User: The target sequence is METADRDKYGFCFACGKKNPIGLKLDFRFEDEKARAEFTPGPYHESWNGVFHGGLLAVCLDEAFGYVLYFQGLKGMTARMEMRIRKTVRTGQKILLTGEVRKRTRKIVETYARAEFEDGTLAAEATAAMYLADRDSPKSSD
The starting binder sequence is SLQSIKDLLKERLGFTDQDVQDVIDIIRSMNGYKPMTDKEMVKEIGPMARVYQMMHGFPESVFEELDRVVNQ

Folding the sequences together gives this model.
């Protein structure tokens, strides 16, 4: 796993350890999925005590990237669809999961979800991710 | 038209026939396999092709062709 490259770019809002206002998500690879836990704090609220839906989208988008990253791939989100199923409140721990649904040569379909500790689905998203590496001969050869 | 954007993907962006089909299949999957008209599919492929063009550094003229095809 090449965590060092991501550590070098530590200002990423979602996972950067050097970003003082970032979420500092710490994904790991388990059972072919990217997983992390996050508990929204007071600086992440939208309405009083409610985790901002846009920040929840950041969490899910980061899960797309990490599930590819752990498999040695770099992807860029070309299309994302998200549905919020239940309100996440500040102080309420969520479990983030990202997984590959379908991998092809140029494009990957990914799925991500946020669940409460009891397994209840809070939000989910799908994305079409283009792969950064081209199939043409590498110039470094 | 749908055929026009498929041709553009192949001729300008280096897609094979299978790559084009893969994009279409993923769009359908993300749409829950609901029926889609050709116009609806073109509107989905266009922005996705733009991301690919930018990501891989293809010329801006390719974007102009994509935009024209999508807005026909």
């Amino acid at each position: 796993m090449e965590t060092a490259d991501r550590d070098k770019y530590g200002f990423c809002f979602a996972c950067g350890k050097k970003n003082p206002i970032g979420l500092k998500l710490d994904f790991r690879f388990e059972d072919e999925k990217a997983r992390a836990e996050f508990t929204p704090g007071p600086y992440h609220e939208s309405w009083n005590g409610v985790f901002h839906g846009g920040l929840l989208a950041v969490c899910l988008d980061e899960a797309f990237g990490y599930v590819l990253y752990f498999q040695g791939l770099k992807g860029m989100t070309a299309r994302m669809e998200m549905r919020i199923r239940k309100t996440v409140r500040t102080g309420q721990k969520i479990l983030l999961t990202g997984e590959v649904r379908k991998r092809t040569r140029k494009i990957v379909e990914t799925y991500a979800r946020a669940e409460f500790e009891d397994g209840t689905l809070a939000a989910e998203a799908t994305a079409a991710m283009y792969l950064a590496d081209r199939d043409s001969p590498k110039s470094s050869d | 038209s749908l055929q026009s954007i498929k041709d553009l993907l192949k001729e300008r962006l280096g897609f094979t026939d299978q790559d084009v089909q893969d994009v279409i299949d993923i769009i359908r999957s993300m749409n829950g396999y609901k029926p889609m008209t050709d116009k609806e599919m073109v509107k989905e492929i266009g922005p996705m092709a733009r991301v690919y063009q930018m990501m891989h550094g293809f010329p801006e003229s390719v974007f102009e062709e994509l935009d024209r095809v999508v807005n026909q």
Where do they meet?

Reply: The target is a bacterial acyl-coenzyme A thioesterase, THEM4. The 72-residue binder lays helices 2 and 3 across target strands that include M76 to R79, I107 to E109 and T126 to L131, and against the T104 to K106 loop. Every residue we discuss with a number above 72 is the target's. All structures and outcomes here are computed predictions, not assay measurements. Each trial is compared with the working design, the best so far.

User: For the first trial, tell me what T16->Q/D19->Q does to affinity for the target.

Reply: It lowers predicted affinity sharply. The binder's loop residue T16 only grazes the target's R105, while D19 on helix 2 forms a salt bridge with R105 and rests against K106. The variant has no reliable bound structure. Removing an acid beside this basic loop is a plausible cause, though T16->Q may contribute.

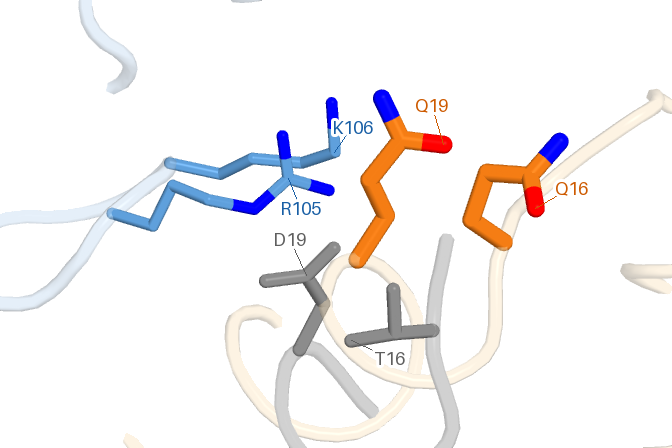
T16->Q/D19->Q overlaid on the earlier pose near R105 and K106, with old side chains gray, new ones orange and target residues blue. These views use one predicted model apiece and draw its polar contacts as dashes; the description keeps to bonds found in a majority of the models.

User: Which direction does binding move with D25->A/M30->E?

Reply: Steeply downward in the prediction, with no dependable placement. On helix 2, D25 pairs with the target's K102, and M30 lies against R79, E109 and T126 to A128. Alanine cannot form that salt bridge, and glutamate puts charge where a nonpolar chain fits. Either could hurt.

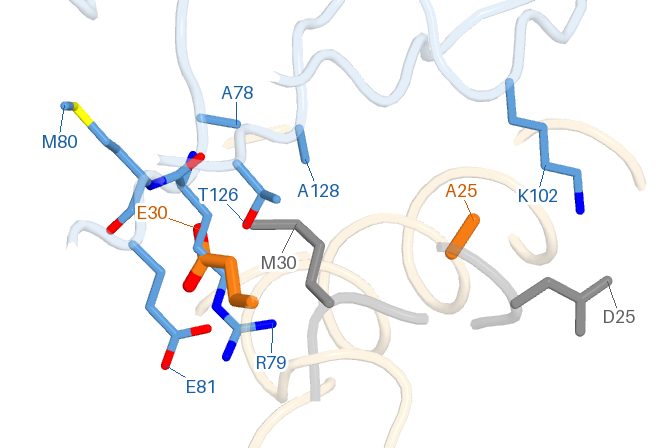
D25->A/M30->E overlaid on the earlier pose, with R79, K102, T126 and A128.

User: In what direction, if any, would A49->F/Y52->R move binding?

Reply: Downward, as modelled. On helix 3, A49 just brushes the target's Y130, while Y52 leans on Y130 and hydrogen bonds to K106. The variant's position is uncertain, but arginine might be repelled by K106, and phenylalanine might crowd Y130.

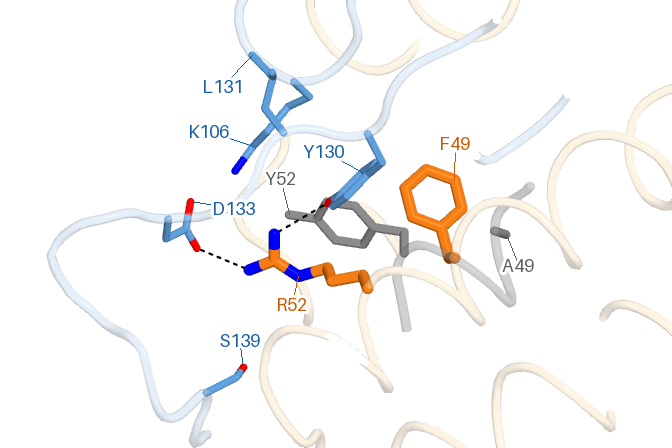
A49->F/Y52->R with K106, Y130 and D133.

User: Sort D19->Q/M30->Q into one of three bins: stronger binder, weaker binder or no change.

Reply: A much weaker predicted binder, with no trustworthy structure. D19 again loses the charge that pairs with the target's R105. Glutamine approaches M30 in size, but its polar amide may suit the surface around A128 poorly even without a charge.

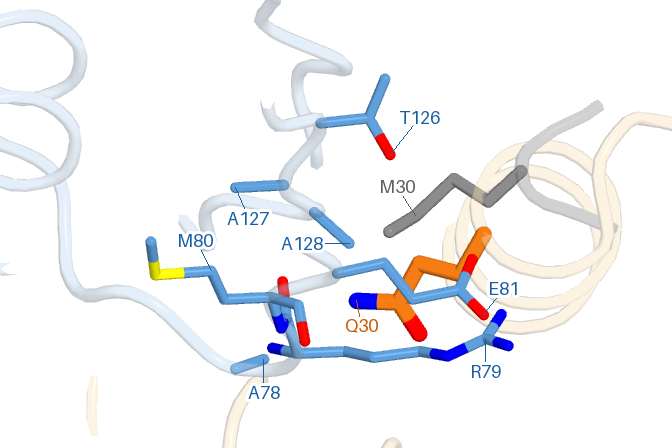
M30->Q overlaid on the earlier pose, with R79 and T126 to A128.

User: I'm worried I27->F/H56->Q might wreck binding. Should I be?

Reply: Yes, binding is predicted to worsen. On helix 2, I27 hardly reaches the target's R79, whereas F27 sits against R79 and A128. On helix 3, Q56 keeps histidine's contact with A132 and adds a hydrogen bond to the D133 backbone. The binder's G14 backbone also bonds to R105. However, D25 loses K102, M48 loses R79 and V51 loses A78, so the additions may come at the expense of the existing fit.

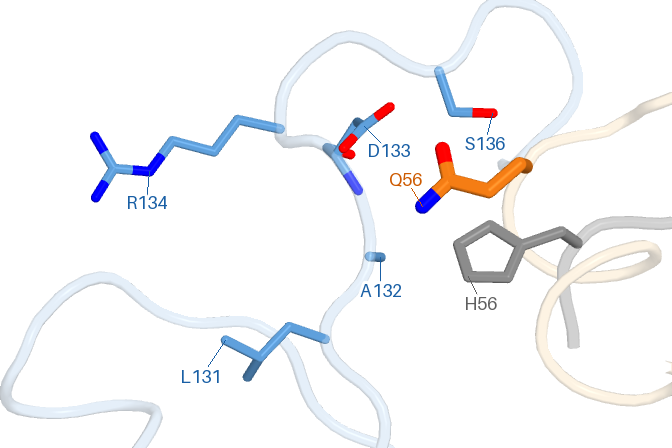
H56->Q beside L131, A132 and D133.

User: What does M30->F/E44->D do to affinity?

Reply: It greatly lowers predicted affinity and leaves the binding mode unresolved. Both changes preserve chemical character while altering shape. A rigid ring may not fit where M30 lies over the target's strands, and aspartate may be too short for the salt bridge that E44, on helix 3, makes with R79.

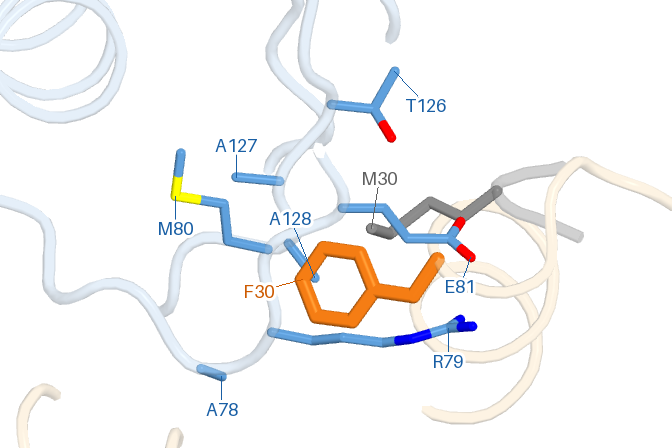
M30->F overlaid on the earlier pose, with R79 and T126 to A128.

User: Which way does binding move with S29->A/E44->K?

Reply: Far downward in the model, with no convincing complex. Alanine lacks the hydroxyl that S29, on helix 2, offers the target's E109. Lysine turns E44's attraction to R79 into likely repulsion. This trial cannot separate the two effects.

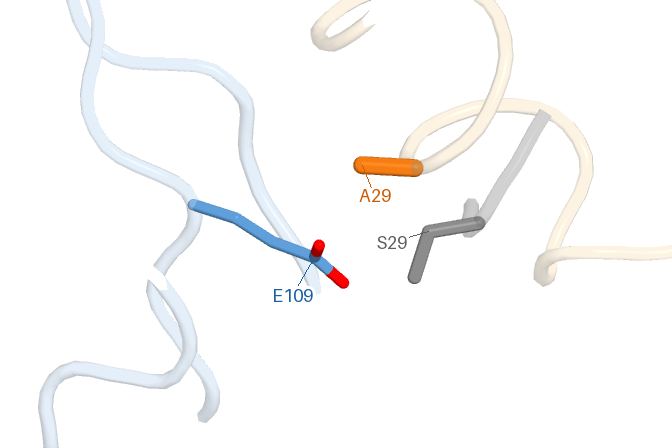
S29->A overlaid on the earlier pose beside E109.

User: In what direction, if any, would A49->N/H56->E move binding?

Reply: Upward, by prediction, and this becomes the working design. N49 only skims the target's Y130, as alanine does. E56 keeps the A132 contact, hydrogen bonds to the D133 backbone and forms a salt bridge with K138, despite D133's nearby negative charge. Elsewhere, the binder's F15 and V23 gain Y130 and N31 bonds to R79, while V51 leaves Y130 and M48 loses its backbone hydrogen bond there. Q56 reaches the same D133 backbone, so glutamate's charge may be the advantage, but the accompanying changes differ.

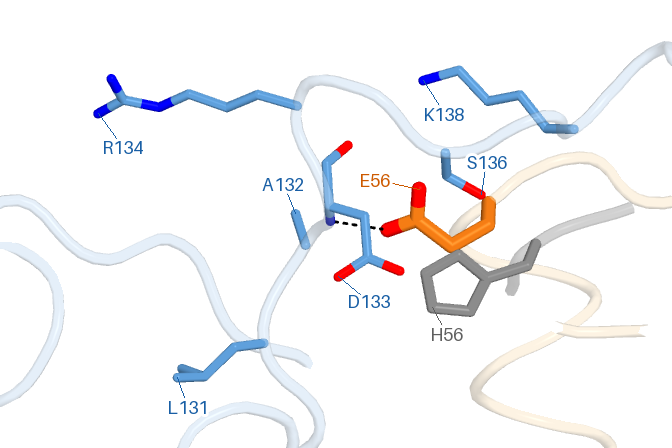
H56->E with A132, D133 and K138.

User: Is S29->G/Y52->F a stronger binder, a weaker binder or no change?

Reply: Much weaker, as computed. G29 gives up the target's E109. In the working design, Y52 hydrogen bonds to both K106 and D133, whereas F52 only rests against I107 and Y130. E56 shifts from A132 to Y130, V23 loses Y130 and M55 loses L131. The missing hydroxyls probably matter, and glycine may also loosen helix 2.

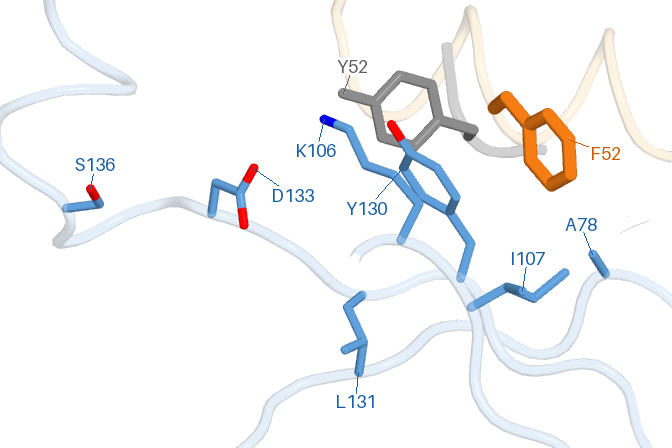
Y52->F with K106, I107, Y130 and D133.

User: Should I worry about M55->E/F58->Y?

Reply: Yes, predicted binding worsens severely, and no placement is reliable. M55 on helix 3 nestles among the target's M76, Y130, L131 and A132, while the binder's loop residue F58 has no lasting contact. Charge on that largely nonpolar patch is the likelier problem.

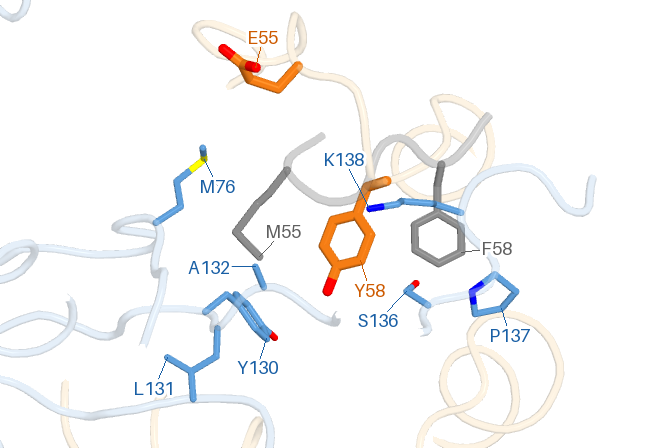
M55->E/F58->Y overlaid on the earlier pose, with M76 and Y130 to A132.

User: Tell me what V23->A/P59->G does to affinity.

Reply: It cuts predicted affinity heavily, leaving the complex uncertain. V23 on helix 2 fits against the target's I107 and Y130, where alanine could leave a gap. P59 makes no consistent target contact, but glycine might make its loop too flexible.

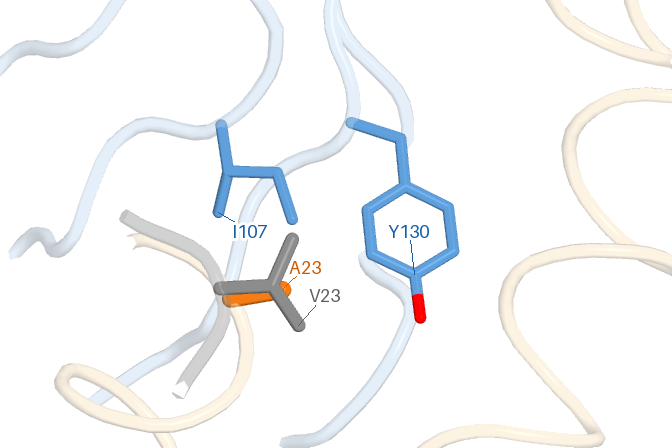
V23->A with I107 and Y130.

User: Which direction does binding move with F15->Q/F58->H?

Reply: Strongly downward in the prediction, without a dependable structure. The binder's loop residue F15 lies against the target's K106 and Y130, and glutamine offers them less nonpolar surface. Any effect of replacing F58 is probably indirect, perhaps through the binder's fold.

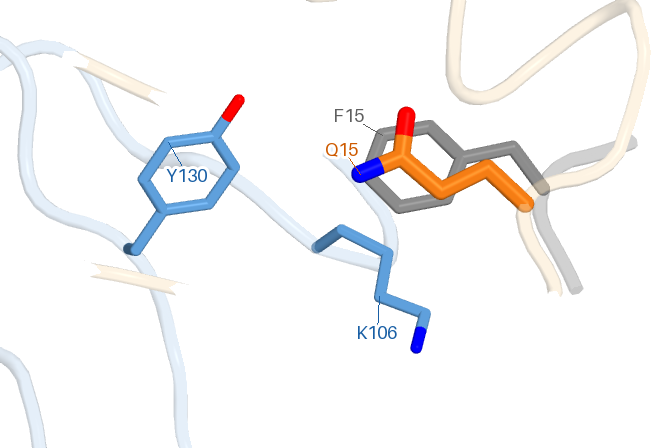
F15->Q beside K106 and Y130.

User: Would F15->W/F58->E move binding, and in what direction?

Reply: Far downward, as modelled, again with no settled position. Tryptophan stays aromatic but may be too bulky beside the target's K106 and Y130. Every trial replacing F15 also replaces F58, so either phenylalanine could be the sensitive one.

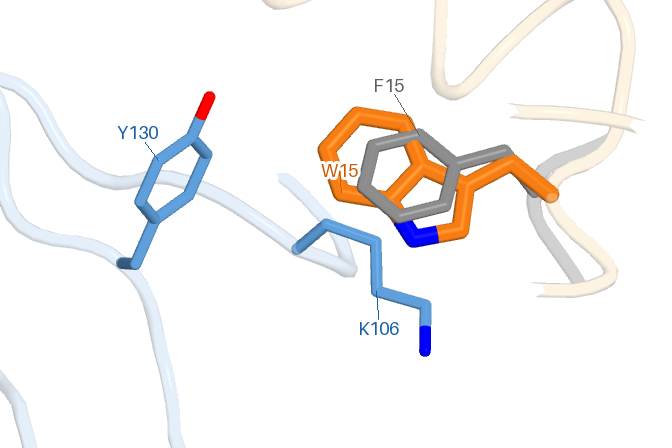
F15->W beside K106 and Y130.

User: Which bin does E44->R/P59->Y belong in: stronger, weaker or no change?

Reply: A weaker predicted binder. R44 still touches the target's R79, but like charges now replace the salt bridge. Y59 reaches K74 and A132, which proline does not. Meanwhile, V23 loses Y130, N31 loses R79 and E56 loses A132. The new packing apparently cannot offset these costs.

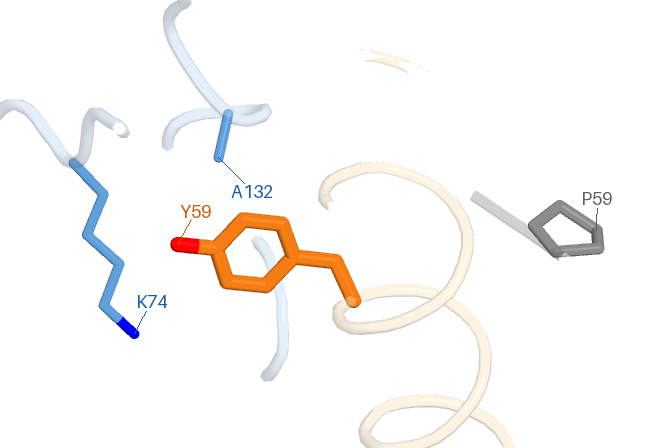
P59->Y with K74 and A132, the earlier binder overlaid on the new pose.

User: I'm worried Y52->L/E56->D might wreck binding. Should I be?

Reply: Yes, a large loss is predicted. L52 keeps the target's Y130 but drops tyrosine's hydrogen bonds to K106 and D133. D56 retains glutamate's charge yet loses its hold on A132, D133 and K138, suggesting that reach matters. N49 gains a hydrogen bond to Y130 and V51 returns to it, without rescuing the design.

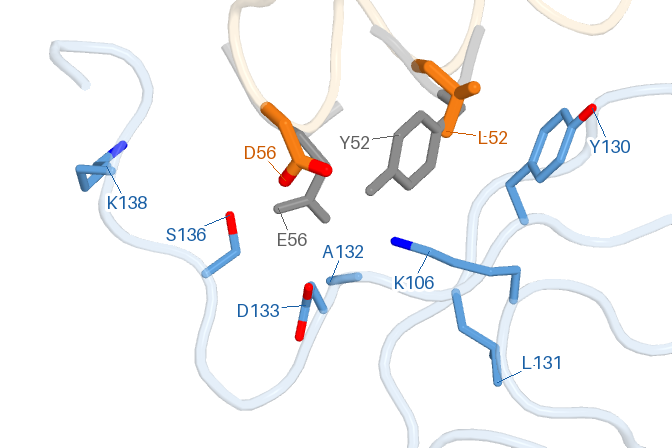
Y52->L/E56->D with K106, Y130, A132, D133 and K138.

User: What does D25->E/N49->D do to affinity?

Reply: It lowers predicted affinity substantially. D25 only grazes the target's K102 in the working design, and E25 does the same. D49 adds a hydrogen bond to Y130, which N49 merely brushes, while V23 loses Y130 and E56 loses A132. These modest shifts do not explain so large a drop.

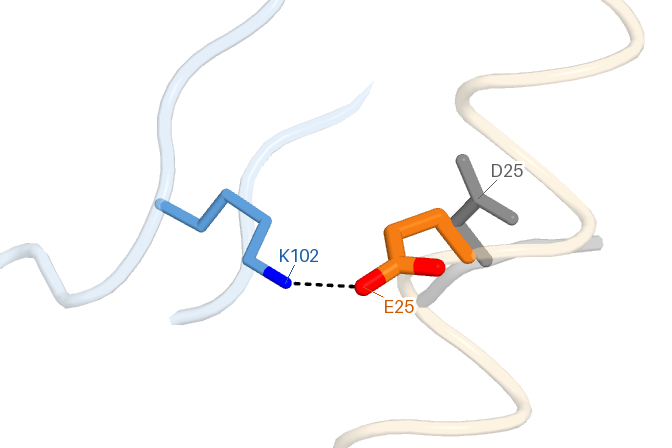
D25->E beside K102.

User: Which way does binding move with M48->V/M55->Y?

Reply: Sharply downward in the model, and the binder sits differently. M48 on helix 3 lies against the target's A78 and R79, but the shorter valine holds no contact. Y55 keeps M76 and Y130, loses L131 and A132, and makes a backbone-to-backbone hydrogen bond with T77. The flexible methionines may follow this surface better than branched or ring-shaped replacements.

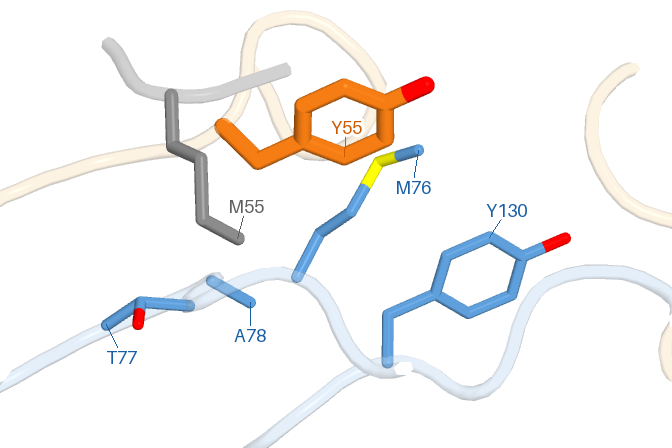
M55->Y with M76, T77 and Y130, the earlier binder overlaid on the new pose.

User: In what direction, if any, would S1->G/P47->A move binding?

Reply: Upward, by prediction, so it becomes the working design. Neither binder position holds a target contact before or after, and N31 loses its hydrogen bond to R79, so the contacts do not explain the gain. Alanine may stabilize helix 3 by restoring the backbone NH that proline lacks, but the change at the N-terminus comes with it.

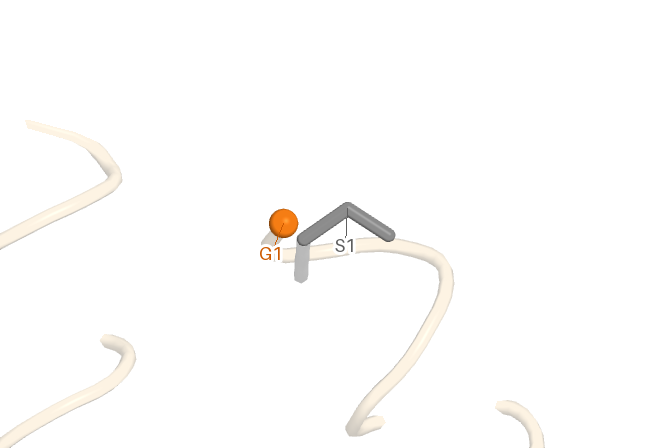
S1->G, with no target residue close enough to draw.

User: Which design is best overall?

Reply: The one carrying S1->G/P47->A/A49->N/H56->E, which is predicted to bind far better than the start, with a confidently modelled interface. Its sequence is GLQSIKDLLKERLGFTDQDVQDVIDIIRSMNGYKPMTDKEMVKEIGAMNRVYQMMEGFPESVFEELDRVVNQ

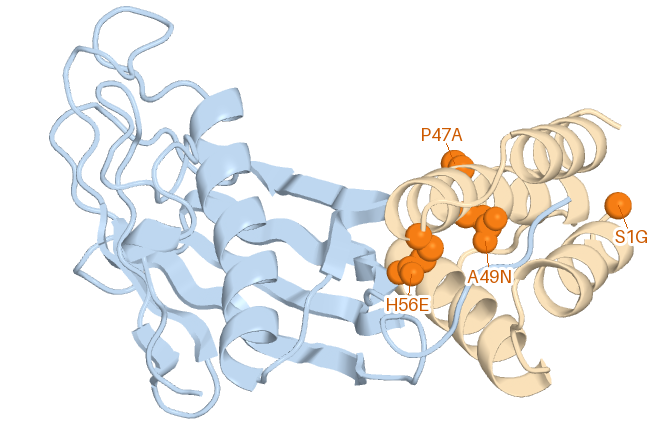
The final complex, with the target pale blue, the binder pale orange and side chains differing from the start as orange spheres.

User: What does this target want from a binder?

Reply: The predictions favor a closely fitted nonpolar core, though paired changes leave individual contributions uncertain. The binder's F15, V23 and I26 cover the target from K106 to E109, with F15 and V23 also meeting Y130. Methionines at 30, 48 and 55, together with V51, spread over the strands around M76, A78, A128 and Y130. Position 52 appears to suit tyrosine, with its ring on Y130 and its hydroxyl available to K106.

Around that core, they favor acids at binder positions 19 and 44 for the target's R105 and R79, and serine at 29 for E109. Glutamate at 56 reaches the D133 backbone, although its K138 salt bridge is absent from the final model. That model also has the binder's R12 and S61 engaging D141, contacts no trial tests. Alanine at 47 and asparagine at 49 are retained without separate evidence for either.

The predictions argue against polar or bulky replacements in the core, shrinking its side chains, positive charge facing R79, shortening the acids at 44 and 56, and adding contacts that displace the existing fit.